Target, an acyl-CoA synthetase from Acetobacter: MPHLFRTLGLFCATITATPALAQDTPPATSAQMYTGSMAGGQGTLKLVQTGDETFAEVSVVGDTCAGSAEGAAARHGTTWVVTTDPEYNGQSCRITFRMGAHGVIGSEEQNCAPYHNGACAFTHAQLARTAQ

Starting nanobody, numbered sequentially along the chain: QVQLQESGGGLVQAGGSLRLSCAASGNIRRALLIGWYRQAPGKEREFVAGILWFGITLYADSVKGRFTISRDNAKNTVYLQMNSLKPEDTAVYYCAVIRPGPGGSGSSRMYWGQGTQVTVSS

Structure prediction before any mutation:
């Protein structure tokens, strides 16, 4: 008998005043950064995943050149493919990153000339996974 | 066209601070990079700090933790706060803007300011 009242003092189950997390809570978001080199300079790849969608931000910065692009990212086996919106002559810049165990081990690009200058390009990426 | 005007350079003692400003005229929306480069006498121009169009900031290793880049879009201005200055930071500092190339016609274009002298004495 005595345990009924005291254990049910946590009957703060009537403390239904604690609102449950609502469905309007944003989808879970995670980010992963990779840093190292690309053609012509210091390179970065940032992947931001929200629910089932992934968005990428890509950059390269050299002593006299730079580049940056952003777009939807899709995983295909051991690659990530980043595709920009079609801004220049209706064409998208496409960047393919090859993934190894510890980061990016190579990259290629298509139609990306408007997104960089000089010796900088999004090719030849060698990027290590870094802390967020 | 983009025109860039630097200001805020000068002479400062080692350990001191300066704030550089770069006022831009023209359209710098969607710039791939807005930033600062520097050139010491007898050396190649080198990257110092930059802001990518999606907001990520980048720093050369030699200035990380000492320099901070920021922008004020309302004034169309980029700033470089330089703290804990060293004699090795002595250089002409250039503002730079890199914009996407014209539709499908080639590489992006780079615009430079005329530069501002920073001299750090021992």
């Amino acid at each position: 008998m005595p345990h009924l009242f005291r254990t049910l003092g946590l009957f703060c189950a009537t403390i239904t005043a604690t609102p449950a997390l609502a469905q309007d809570t944003p989808p879970a978001t995670s980010a992963q950064m990779y840093t190292g080199s690309m053609a012509g300079g210091q390179g970065t790849l940032k992947l931001v995943q929200t629910g089932d969608e992934t968005f990428a931000e890509v950059s390269v910065v050299g002593d006299t050149c730079a580049g940056s692009a952003e777009g939807a990212a899709a995983r295909h086996g051991t690659t990530w493919v980043v595709t920009t919106d079609p801004e220049y002559n209706g064409q998208s810049c496409r960047i393919t990153f090859r993934m190894g165990a510890h980061g990016v081990i190579g990259s290629e690009e298509q139609n990306c000339a408007p997104y960089h200058n000089g010796a900088c390009a999004f090719t030849h990426a060698q990027l290590a996974r870094t802390a967020q | 066209q983009v025109q860039l005007q630097e200001s805020g350079g000068g002479l400062v003692q080692a350990g001191g601070s300066l704030r550089l400003s770069c006022a831009a005229s023209g359209n710098i929306r969607r710039a791939l990079l807005i930033g600062w480069y520097r050139q010491a006498p007898g050396k190649e121009r080198e990257f110092v700090a930059g802001i990518l169009w999606f907001g990520i900031t980048l720093y050369a290793d030699s200035v990380k933790g000492r320099f901070t880049i920021s922008r004020d879009n309302a004034k169309n201005t980029v700033y470089l706060q330089m703290n804990s200055l060293k004699p090795e930071d002595t250089a002409v500092y250039y503002c730079a803007v890199i914009r996407p190339g014209p539709g499908g016609s080639g590489s992006s274009r780079m615009y430079w300011g005329q530069g501002t002298q920073v001299t750090v004495s021992s």

All structures and binding outcomes here are predictions, with no laboratory measurements behind them.

Trial 1. How does P102L, in the binder's CDR3, change affinity for the target?

Result: It is predicted to lower it. Pro102 has no lasting target contact, yet the leucine variant cannot be placed reliably on the target. Proline may help by restraining the loop, and it stays.

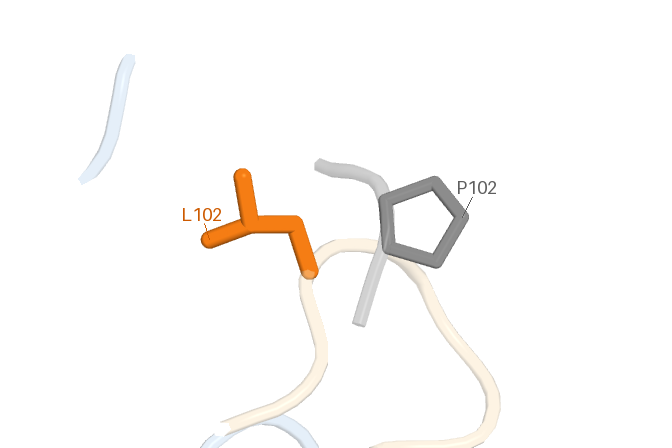
P102L, with the old side chain gray and the new one orange; target residues, blue in other close-ups, are too distant to appear. In every panel, a dashed line is a polar contact in that particular model; only those that persist from model to model count as bonds in the text.

Trial 2. Is binding diminished in the CDR1 variant L32I?

Result: Yes, predicted binding is diminished. Leu32 rests against target Tyr115 and makes a backbone hydrogen bond with target Ser68, whereas isoleucine leaves the binding mode uncertain. Branching nearer the backbone may fit poorly here. Leucine is retained.

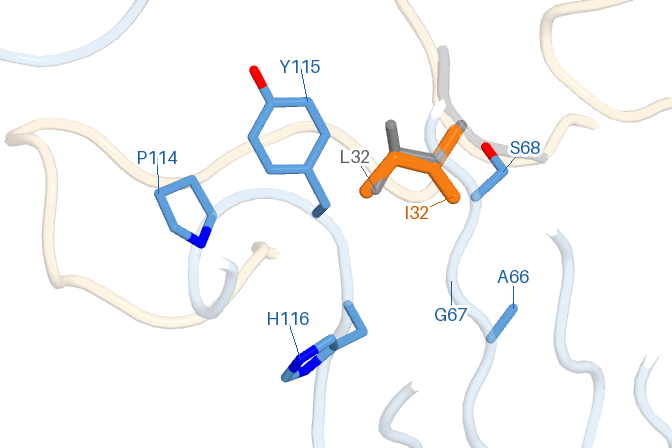
L32I beside target Ser68, Tyr115 and their neighbors.

Trial 3. Does the CDR3 variant G101W/S108Q enhance binding?

Result: No, predicted binding is about the same. Trp101 loses glycine's backbone hydrogen bond with target Pro114. Gln108 still touches target His116, but trades serine's hydrogen bonds there for bonds to target Tyr115 and Asn117. The binder shifts, and its Arg30 loses a salt bridge to target Glu87. Gains and losses may cancel; neither substitution is kept.

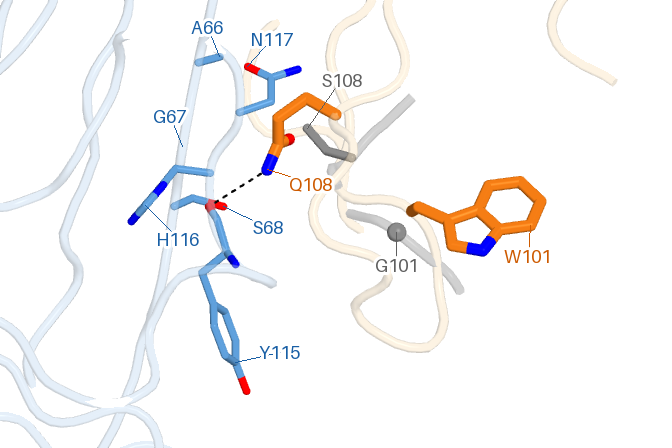
G101W and S108Q near target Tyr115, His116 and Asn117, with the old binder laid onto the new pose.

Trial 4. How does P100G, in CDR3, change affinity?

Result: Predicted affinity falls. Pro100 lies against target Tyr88, and with glycine no dependable complex emerges. Removing the ring plausibly costs both that contact and loop rigidity, so proline stays.

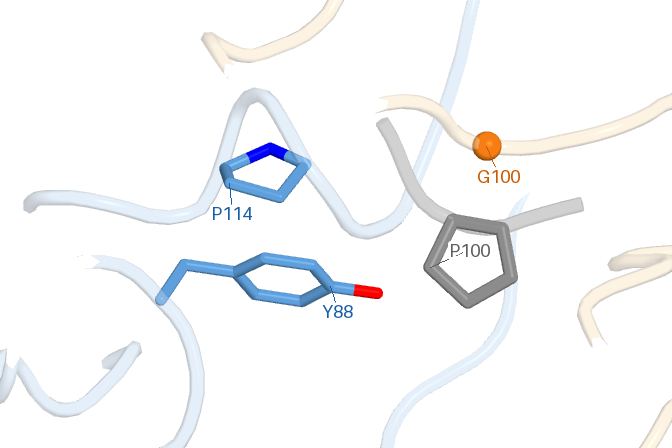
P100G with target Tyr88 and Pro114.

Trial 5. Is binding diminished in the CDR2 variant I56T?

Result: No; predicted binding is greatly enhanced. Ile56 only grazes target Lys46 and Glu57, while Thr56 hydrogen-bonds to Glu57. A small hydroxyl-bearing side chain seems to suit this charged patch better than a hydrocarbon. Elsewhere, binder Phe54 gains contact with target Phe55, and binder Ser108 bonds to target Asn117. This becomes the best design so far.

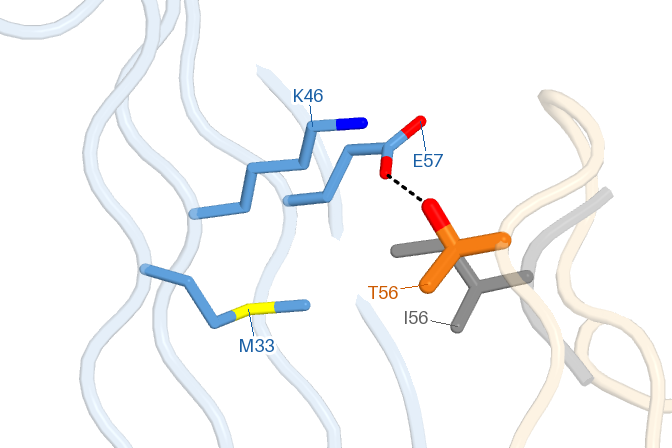
I56T with target Met33, Lys46 and Glu57.

Trial 6. Does the CDR2 variant L52Y enhance binding?

Result: No, it sharply reduces predicted binding. Leu52 sits against target Ser59, and the tyrosine variant finds no convincing placement. The larger ring probably lacks room. Leucine remains.

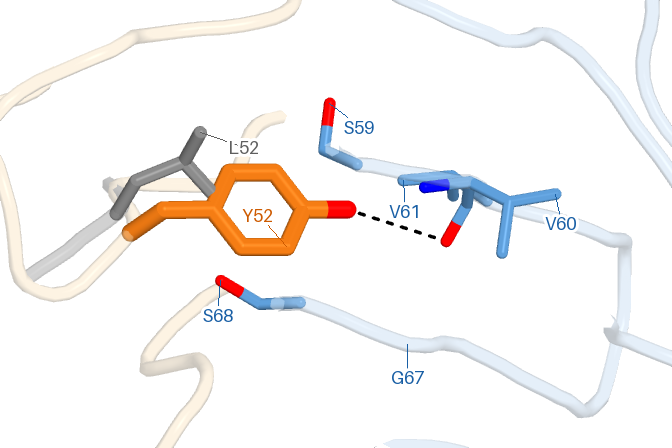
L52Y near target Ser59, Val61 and Ser68.

Trial 7. How do L32Y in CDR1 and G106D in CDR3 together change affinity?

Result: They are predicted to lower it greatly. Tyr32 loses leucine's contact with target Tyr115 and the backbone bond to target Ser68. Gly106 skims target Ala113 and Pro114, while Asp106 holds no contact. Binder Tyr37 also loses a hydrogen bond to target Cys65. Trial 2 makes position 32 a suspect, but the two effects cannot be separated. Both substitutions are dropped.

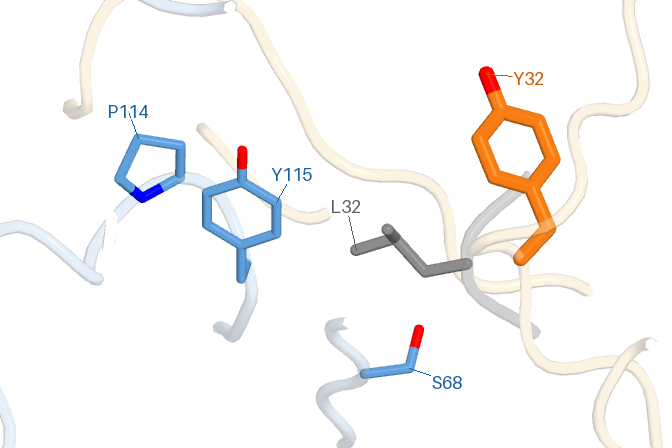
L32Y with target Ser68, Pro114 and Tyr115.

Trial 8. Is binding diminished in the CDR1 variant L33N?

Result: Yes, predicted binding is severely diminished. Leu33 only brushes target Val61, too little to explain why the asparagine variant has no reliable bound arrangement. Leucine may support the surrounding loops in a way a polar amide cannot, and it is retained.

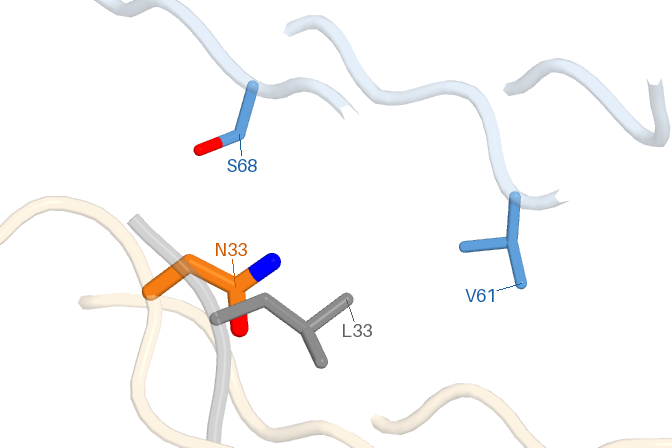
L33N with target Val61 and Ser68.

Trial 9. Does the CDR2 variant T56I/L58R enhance binding?

Result: No, predicted binding is much weaker. Where Leu58 makes only glancing contacts, Arg58 hydrogen-bonds to target Ser59 and the backbone of target Gln42. However, Ile56 meets target Glu57 without threonine's hydrogen bond, and the binder shifts. Given trial 5, losing threonine is a likely cause, though arginine's own effect is unknown. Neither is adopted.

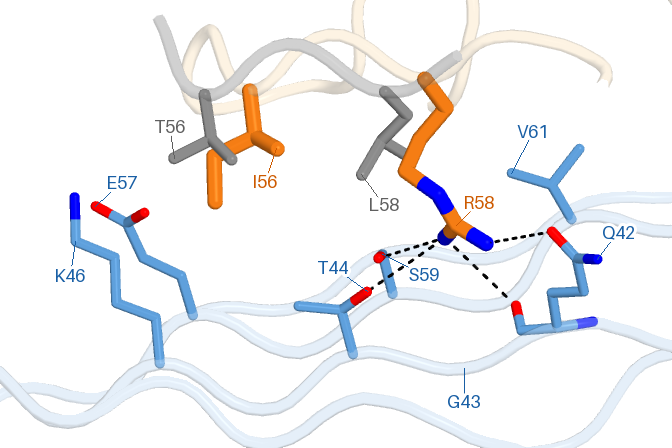
T56I and L58R near target Gln42, Glu57, Ser59 and Val61.

Trial 10. How does R30K, in CDR1, change affinity?

Result: It is expected to leave it about unchanged. In the best design so far, Arg30 scarcely reaches target Glu87, and Lys30 has no regular partner. The charge is conserved, and there seems little contact to lose. Arginine stays.

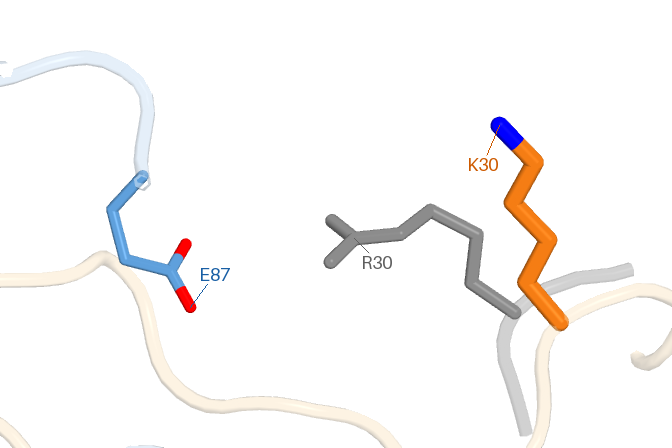
R30K with target Glu87.

Trial 11. Is binding diminished in the CDR3 variant S108A?

Result: No; predicted binding is enhanced. Ala108 keeps the backbone hydrogen bonds with target Ala113 and His116 and still nestles against target Tyr115 and His116. Serine's additional bonds to target His116 and Asn117 disappear, so contacts alone do not explain the gain. Perhaps those bonds fail to repay the cost of removing water from the hydroxyl. S108A joins I56T in the best design so far.

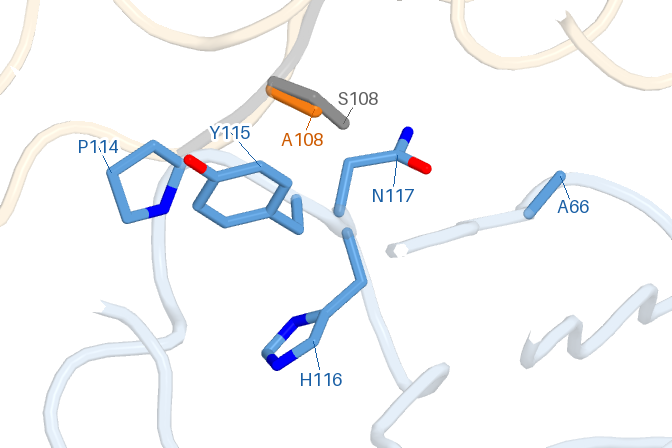
S108A near target Tyr115, His116 and Asn117.

Trial 12. Does combining L58Q in CDR2 with S107Y in CDR3 enhance binding?

Result: No, it reduces predicted binding. Both original residues touch the target only lightly, whereas Gln58 hydrogen-bonds to target Ser59 and Tyr107 leans on target Ala113 and His116. These added contacts do not account for the decline, and neither substitution can be blamed alone. Both are discarded.

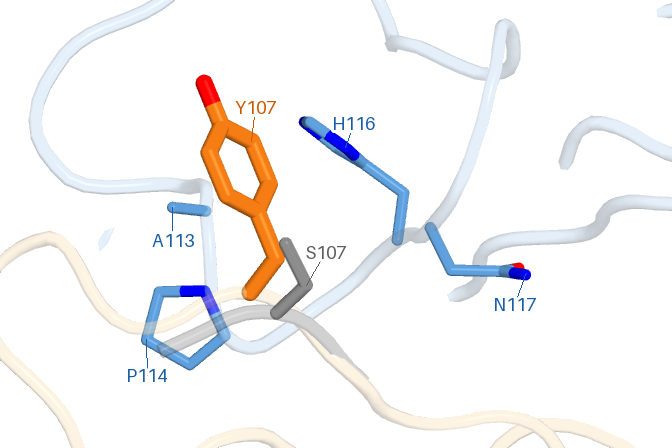
S107Y with target Ala113, Pro114, His116 and Asn117.

Trial 13. How does L33G, in CDR1, change affinity?

Result: It lowers predicted affinity. Gly33 gives up leucine's faint contact with target Val61, and neighboring binder Leu32 loses its backbone bond to target Ser68, although binder Arg30 regains its salt bridge. Together with L33N, this suggests that Leu33 helps position CDR1. It is kept.

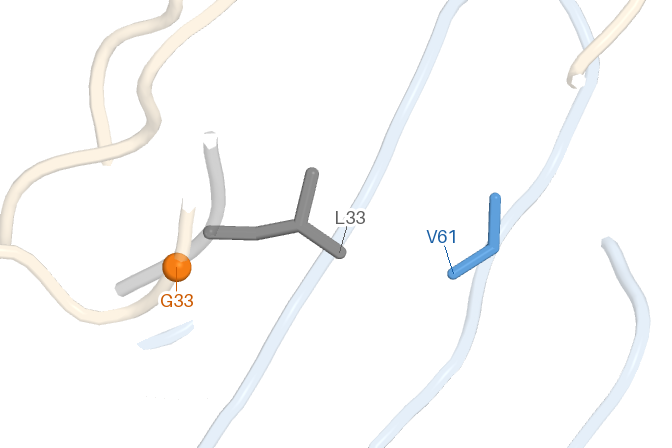
L33G with target Val61.

Trial 14. Is binding diminished with F54R in CDR2 and I98L in CDR3?

Result: No; it is predicted to be enhanced. Phe54 lies against target Glu57 and Glu70, while Arg54 forms a salt bridge with Glu70 and contacts target Phe55. Leu98 keeps isoleucine's contact with target Ala66 and extends to target Gly67. Complementary charge and a closer fit could each contribute, but neither is tested alone. Both enter the best design so far.

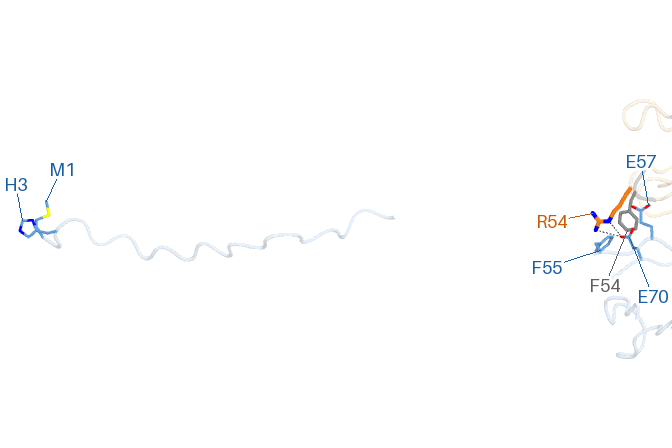
F54R near target Phe55, Glu57 and Glu70.

Trial 15. Does the CDR3 variant P102T/S105V enhance binding?

Result: No, predicted binding is essentially unaltered. Neither proline nor threonine at 102 engages the target consistently. Ser105 skims target Ala113, and valine adds only marginal contact with target Asn89 and Pro114. Proline thus appears replaceable in this setting, so the loss in trial 1 may reflect leucine more than lost rigidity. Neither substitution is kept.

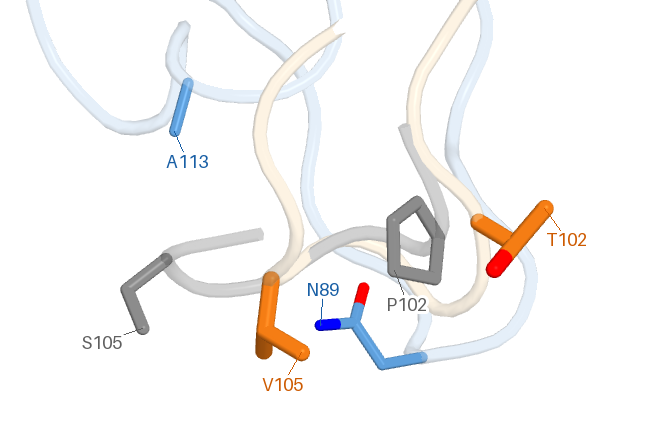
P102T and S105V with target Asn89 and Ala113.

The best design overall carries F54R, I56T, I98L and S108A, and is predicted to bind far better than the starting nanobody: QVQLQESGGGLVQAGGSLRLSCAASGNIRRALLIGWYRQAPGKEREFVAGILWRGTTLYADSVKGRFTISRDNAKNTVYLQMNSLKPEDTAVYYCAVLRPGPGGSGSARMYWGQGTQVTVSS

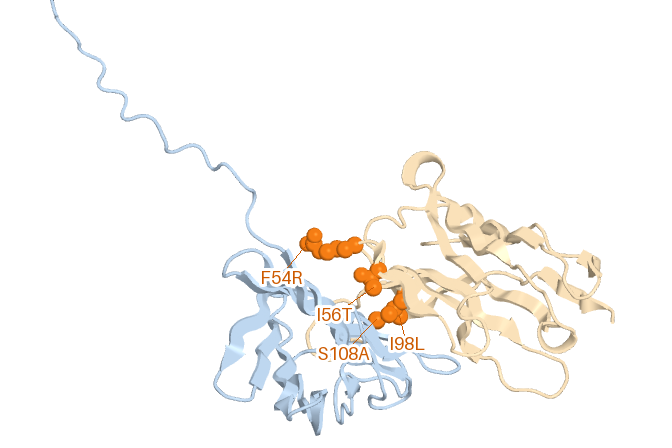
The final complex, with the target pale blue, the binder pale orange and the side chains changed by F54R, I56T, I98L and S108A as orange spheres.

The predictions favor a binder whose CDR2 answers the target's acidic strands with suitable polar groups. The clearest case is Thr56, hydrogen-bonded to target Glu57. Positively charged Arg54 opposite target Glu70 is favored jointly with Leu98 against target Ala66 and Gly67. Along target residues 113 to 116, backbone hydrogen bonds come from the binder's small Gly101 and Ala108, with alanine preferred to serine at 108. Leucine is favored at binder positions 32, against target Tyr115, and 52, against target Ser59, and also at 33, while proline is favored at 100. The binder's Tyr37, Arg45, Phe47, Met110 and Trp112 cover target residues 61 to 66, though no trial varies them.

The predictions argue against tyrosine at binder position 52, isoleucine at 32 or 56, asparagine or glycine at 33, glycine at 100 and leucine at 102. Tyrosine at 32 and polar replacements at 58 fare poorly too, but only appear in paired substitutions. Extra contacts alone are no assurance of better predicted binding.